User: How does this 85-residue minibinder sit on its target, an archaeal RelE/ParE family toxin from a type II toxin-antitoxin system?

Target: MLFILKFGKKFDKEFEKIDKSISSQIIKKLTRLKENPESVGKPLSHTKPTLWEFKAEVYRVFYIVQENAKEIWILSVKHKDECDDYIRRGYSKDITEF

Starting binder: SPGGPPTPEQKAKLKPLDKFEAFVIKTVLALLKAGLAIQDILLRGLGLPEDSPEYKALMAFFDALEKFLDKADEYFDKQRKEILQ

Model: The structures and binding outcomes here are all computed, not measured. The binder's first helix lays Ile25, Leu29, Leu32 and Leu36 along a hydrophobic target surface that includes Leu5, Phe7, Phe15 and Leu30. Its second helix offers Glu66, Asp70 and Asp73 to the target's basic Lys28 and Arg32. This design is the reference, which a candidate replaces only if predicted to bind better.

User: Binder Glu66 forms a salt bridge with target Arg32, and Leu69 rests against target Ser24, Ile27 and Lys28. Which way does affinity move with Glu66Arg and Leu69Lys?

Model: Sharply downward, the prediction says. Arg66 has no stable partner, Lys69 reaches only target Ser24, and backbone hydrogen bonds to target Leu2 and Phe3 disappear. The basic patch probably repels the added positive charges, though neither mutation can be blamed alone.

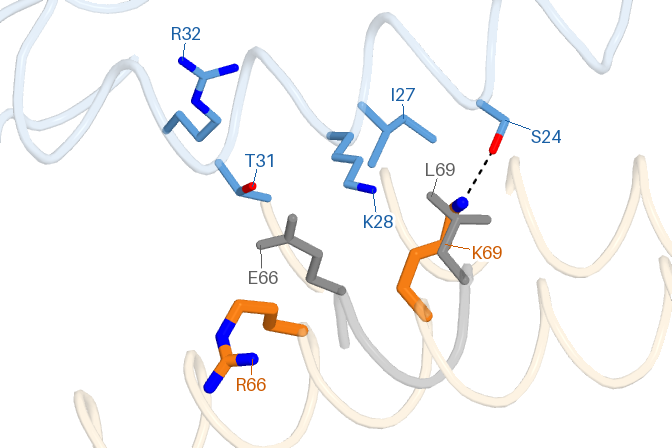
Glu66Arg and Leu69Lys near target Ser24, Lys28 and Arg32, with old side chains gray, new ones orange and target residues blue. Here and below, any dashes link polar atoms that lie close in one sampled model; the text counts only contacts that most of the models share.

User: Binder Leu29 touches target Phe15. Would Leu29Met strengthen the grip?

Model: Yes, it strengthens predicted binding. Met29 keeps target Phe15 and adds Phe11 and Ile27, suggesting that its longer, flexible chain fills this hydrophobic pocket better. This candidate becomes the reference.

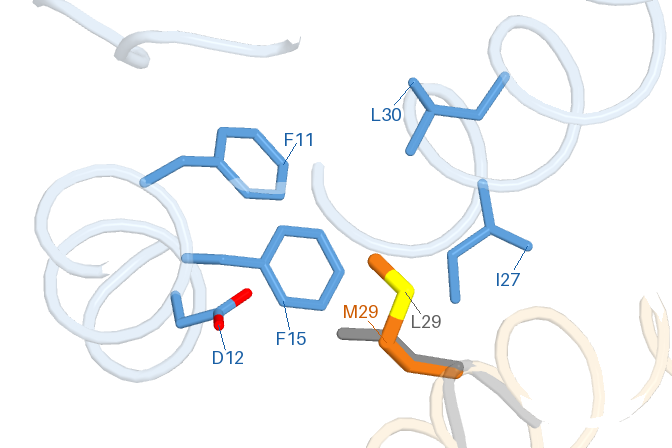
Leu29Met among target Phe11, Phe15 and Ile27.

User: Binder Glu21 lies against target Lys20, and Asp40 against target Ile4. Tell me whether Glu21Gln with Asp40Glu affects binding.

Model: It seems to: modelled binding improves, and both mutations carry forward. Both contacts persist, and Glu40 adds a salt bridge to target Lys6, despite nearing the target's acidic Glu71. The extra reach may explain the gain, but Gln21 could contribute too.

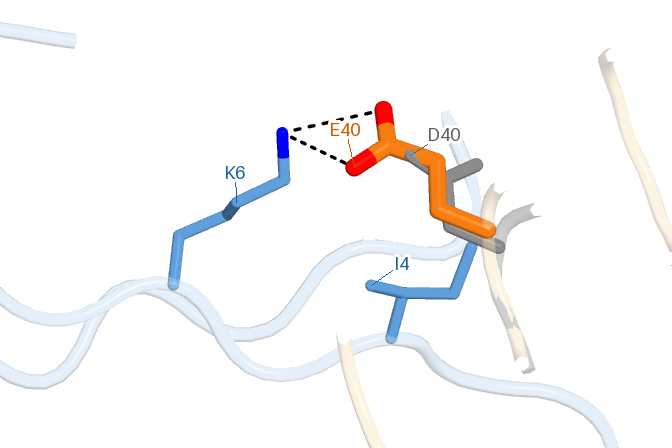
Asp40Glu beside target Ile4 and Lys6.

User: Binder Arg44 touches target Ile4, bridges to Glu71 and hydrogen-bonds to the Ala69 backbone, while binder Asp70 pairs with target Lys28. Where does affinity go with Arg44Ile and Asp70Pro?

Model: Downward, as computed. Ile44 only grazes target Ile4 and Pro70 only grazes target Lys28, with those polar links gone. Losing the arginine's bonds may be costly, and proline may distort the second helix; the effects aren't separated.

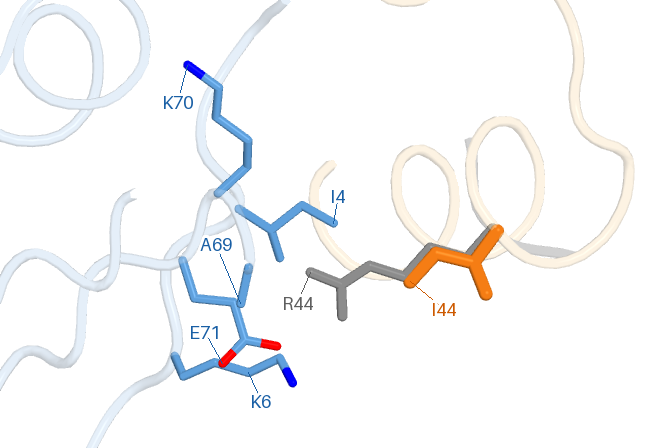
Arg44Ile near target Ile4, Ala69 and Glu71.

User: Binder Val28 contacts target Ile27, while Tyr55 has no consistent contact in the reference. Would Val28Ala with Tyr55Ile tighten the hold?

Model: Yes, binding is predicted to strengthen, making this the reference. Ala28 just brushes target Ile27, and Ile55 just brushes target Leu2. Elsewhere, binder Ile25, Glu50 and Met59 gain packing against target Ser23, Leu2 and Lys34, respectively. Smaller side chains may let the helices settle, but the mutated residues' own contacts don't explain the gain.

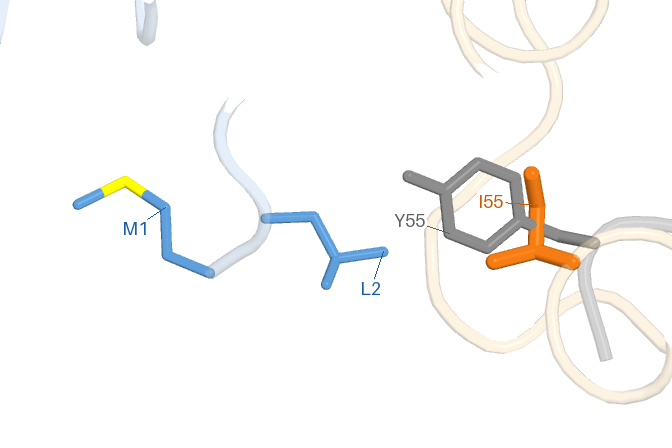
Tyr55Ile near target Met1 and Leu2.

User: Binder Leu36 sits against target Leu5 and Phe7. Does Leu36Phe affect binding?

Model: It doesn't appear to in the prediction, so the reference stands. Phe36 keeps target Leu5 and trades Phe7 for Ile4 and Lys34, plausibly an even exchange.

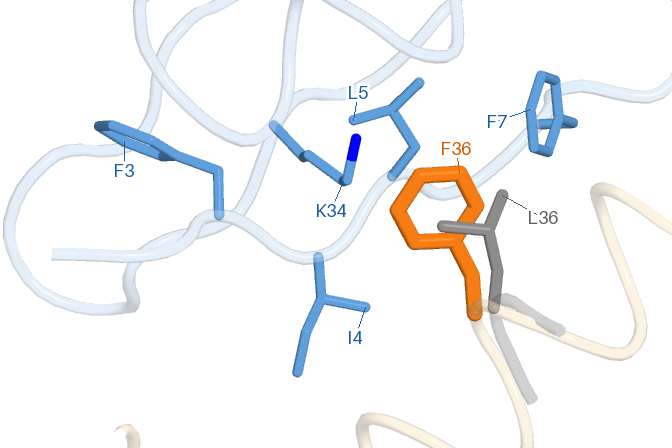
Leu36Phe among target Ile4, Leu5, Phe7 and Lys34.

User: Binder Glu40 touches target Ile4 and bridges to Lys6. Which direction does affinity take with Glu40Met?

Model: Neither; predicted affinity stays put. Met40 retains target Ile4 without the salt bridge, so side-chain length may matter as much as charge here.

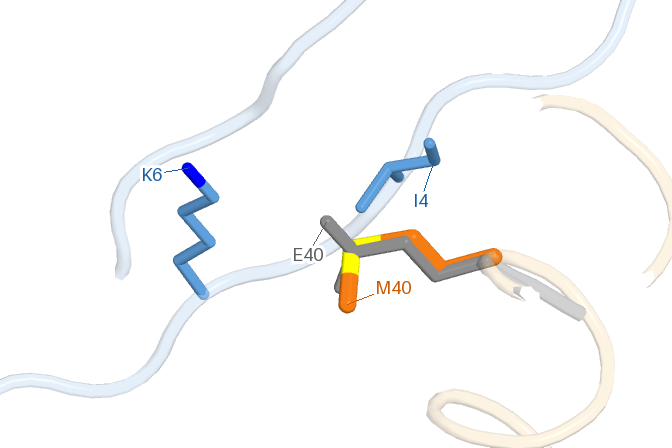
Glu40Met beside target Ile4 and Lys6.

User: Would Leu36Met, replacing the binder leucine against target Leu5 and Phe7, strengthen the grip?

Model: No, modelled binding stays roughly where it was. Met36 meets target Ile4, Leu5 and Lys34, as phenylalanine does, suggesting that this spot accepts several hydrophobic shapes.

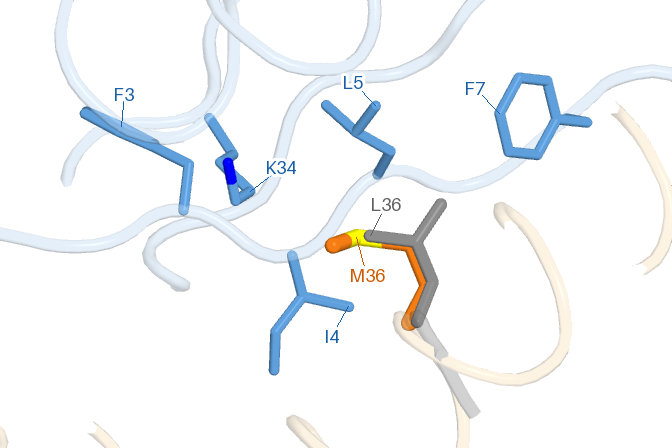
Leu36Met among target Ile4, Leu5, Phe7 and Lys34.

User: Glu50, in the binder's loop, touches target Met1 and Leu2 and hydrogen-bonds to the latter's backbone. Tell me whether Glu50Phe matters.

Model: It doesn't seem to change computed binding. Phe50 touches both residues but loses the hydrogen bond, for which its nonpolar ring may compensate.

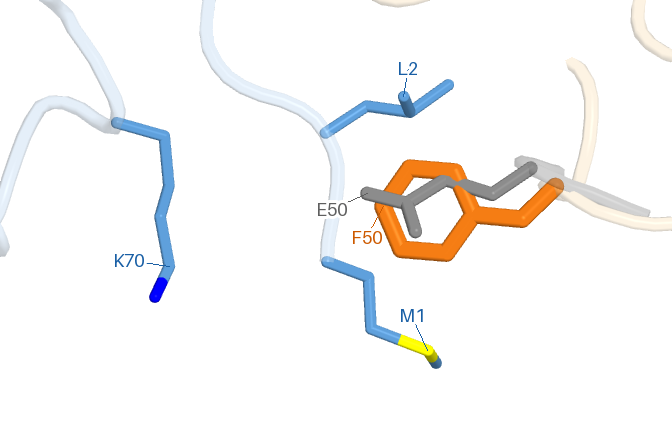
Glu50Phe near target Met1, Leu2 and Lys70.

User: Binder Phe62 leans on target Lys34. Where does affinity move with Phe62Leu?

Model: Nowhere much, by prediction. Leu62 leans on the same lysine, so an aromatic ring seems unnecessary.

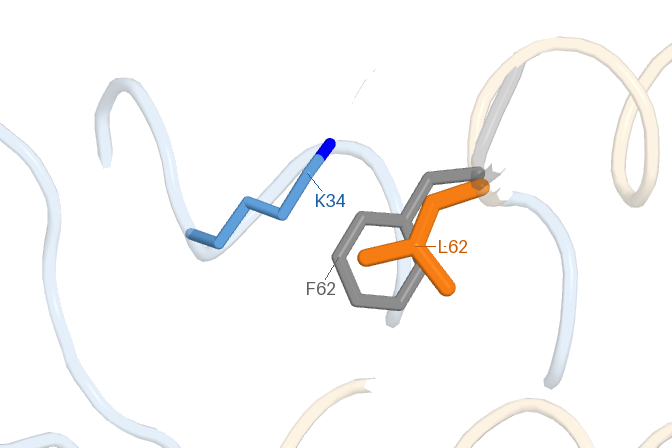
Phe62Leu beside target Lys34.

User: Binder Arg44 engages target Ile4, Ala69 and Glu71. Would Arg44Lys improve the hold?

Model: No, expected binding is about the same. Lys44 loses the backbone bond to target Ala69 but preserves the Ile4 contact and Glu71 salt bridge, which may be the more useful interactions.

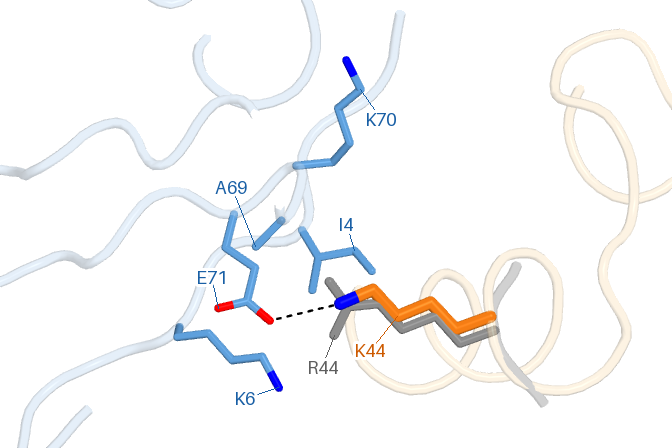
Arg44Lys near target Ile4, Ala69 and Glu71.

User: Binder Ala34 makes no lasting contact with the target. Does Ala34Ile affect binding?

Model: Apparently not, in the model. Ile34 finds no partner either, so its added bulk probably lies outside the interface.

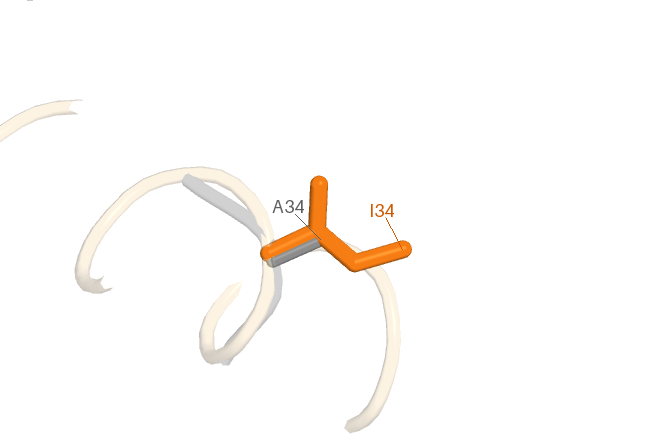
Ala34Ile, with no target residue close enough to draw.

User: Binder Arg44 meets target Ile4, Ala69 and Glu71, and binder Phe62 meets target Lys34. Which way does affinity go with Arg44Lys and Phe62Tyr together?

Model: It is predicted to stay put. Lys44 holds all three partners, this time including the backbone bond, and Tyr62 rests on target Lys34. Both mutations seem to conserve the relevant chemistry.

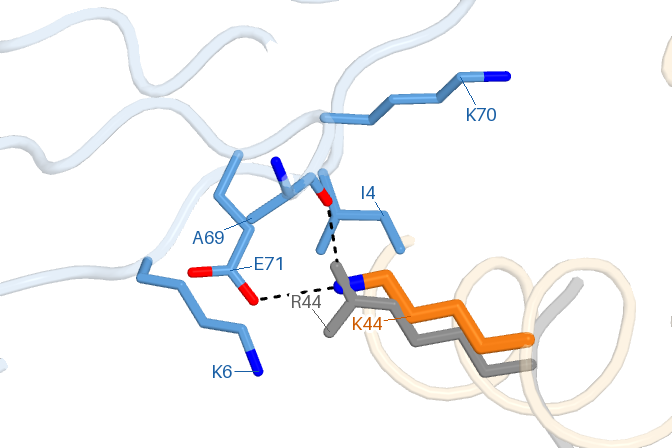
Arg44Lys with target Ile4, Lys6, Ala69 and Glu71.

User: Binder Leu36 touches target Leu5 and Phe7, while Asp73 hydrogen-bonds to target Ser24 and bridges to Lys28. Would Leu36Val with Asp73Glu strengthen binding?

Model: No, the computed grip hardly changes. Val36 reaches only target Leu5, while Glu73 keeps both polar links and adds packing against target Ser24. The smaller valine may be tolerated, or the mutations may offset each other.

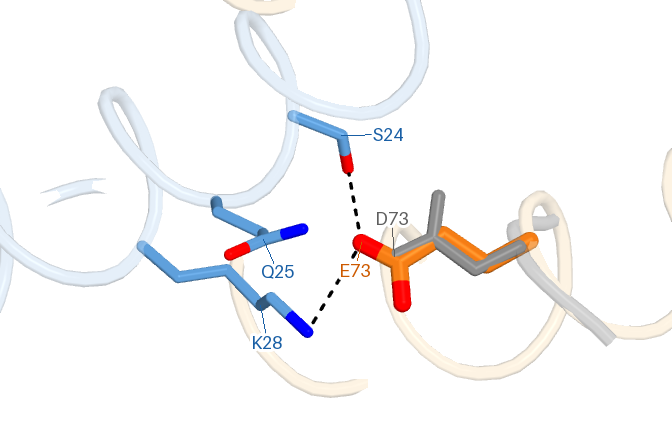
Asp73Glu near target Ser24 and Lys28.

User: Binder Glu66 lies against target Lys28 and bridges to Arg32, and binder Leu69 contacts target Ile27 and Lys28. Tell me whether Glu66Tyr with Leu69Val affects binding.

Model: It doesn't appear to, as modelled. Tyr66 lies along both basic residues without a salt bridge, and Val69 touches target Ser24 and Lys28. This suggests that Glu66Arg with Leu69Lys suffers more from added positive charge than from the missing bridge.

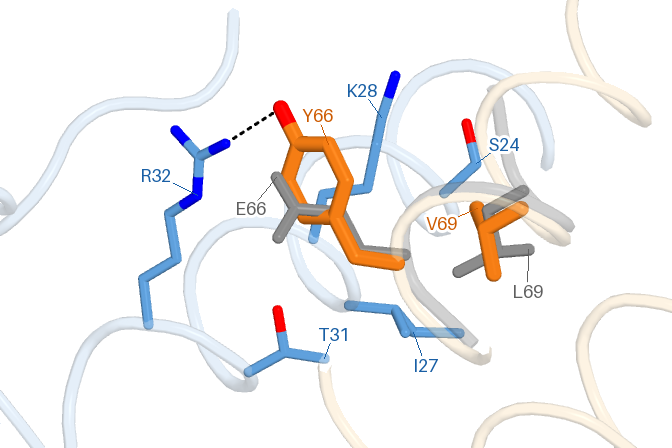
Glu66Tyr and Leu69Val near target Ser24, Ile27, Lys28 and Arg32.

User: Binder Phe62 rests on target Lys34, and Asp70 pairs with target Lys28. Which direction does affinity move with Phe62Asp and Asp70Lys?

Model: It stays level in the prediction. Lys70 scarcely reaches target Lys28, but Asp62 forms a salt bridge with target Lys34, which also gains a hydrogen bond to binder Gln39. The new links may balance the lost one.

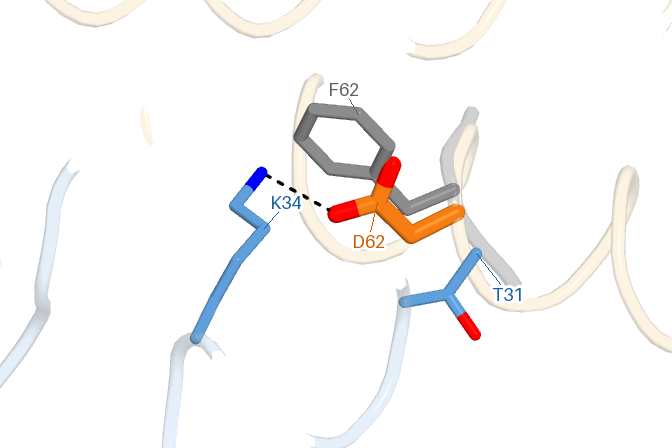
Phe62Asp near target Thr31 and Lys34.

User: Binder Ala57 has no regular target partner, while Phe62 touches target Lys34. Would Ala57Ile with Phe62Tyr tighten the grip?

Model: No, predicted binding remains similar. Ile57 stays unengaged and Tyr62 keeps the lysine contact. Binder Glu50 gains a salt bridge to target Lys70, without evident benefit.

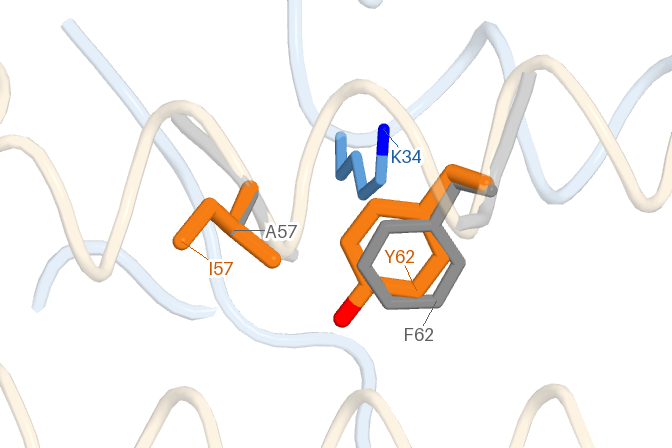
Ala57Ile and Phe62Tyr, shown with target Lys34.

User: Binder Thr27 lacks a stable target contact. Does Thr27Ile change binding?

Model: Not appreciably, by computation. The new isoleucine also lacks one, so its hydrophobic surface presumably has nothing on the target to cover.

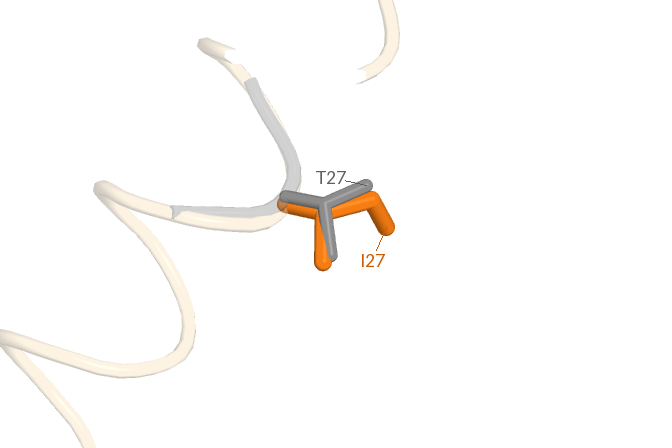
Thr27Ile, with no target residue near enough to show.

User: Binder Lys15 makes no persistent contact, while Leu32 touches target Leu30 and Thr31. Where does affinity go with Lys15Glu and Leu32Phe?

Model: Nowhere; it is expected to hold about steady. Glu15 remains unengaged, and Phe32 adds target Leu5 and Phe7 to the leucine's partners. Losses elsewhere, including binder Met29's contact with target Phe11, may cancel that gain.

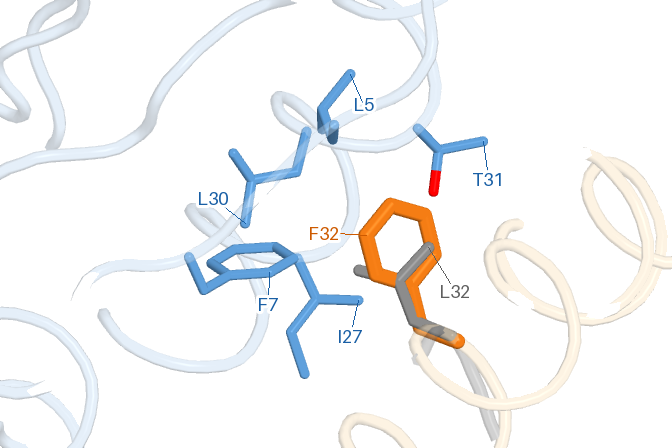
Leu32Phe among target Leu5, Phe7, Leu30 and Thr31.

User: Which design comes out best overall?

Model: The reference carrying Glu21Gln, Val28Ala, Leu29Met, Asp40Glu and Tyr55Ile, which is predicted to bind far better than the start.

Its sequence: SPGGPPTPEQKAKLKPLDKFQAFVIKTAMALLKAGLAIQEILLRGLGLPEDSPEIKALMAFFDALEKFLDKADEYFDKQRKEILQ

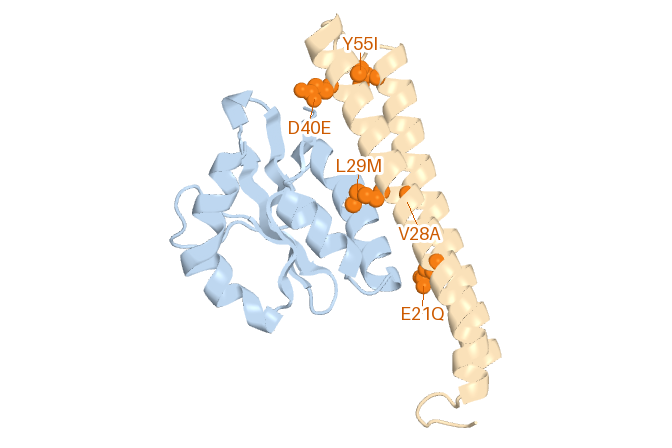
The whole final complex, with the target pale blue, the binder pale orange and side chains that differ from the start as orange spheres.

User: What does this target want from a binder?

Model: The predictions favor a hydrophobic stripe at binder positions 25, 29, 32 and 36. Methionine at 29, reaching target Phe11, Phe15 and Ile27, is the only gain traced to a single mutation, whereas 36 accepts several nonpolar shapes. Smaller residues at 28 and 55 are favored as a pair, as are glutamine at 21 and glutamate at 40, where methionine also serves.

Around that stripe, the favored designs keep Lys33 by target Asp12, arginine or lysine at 44 by target Glu71, and an acid at 73 by target Ser24 and Lys28. Binder positions 50 and 62 are permissive, and extra bulk at 27, 34 or 57 brings no predicted benefit.

The predictions argue against positive charges together at 66 and 69, facing target Lys28 and Arg32, and against combining loss of the positive charge at 44 with a helix proline at 70.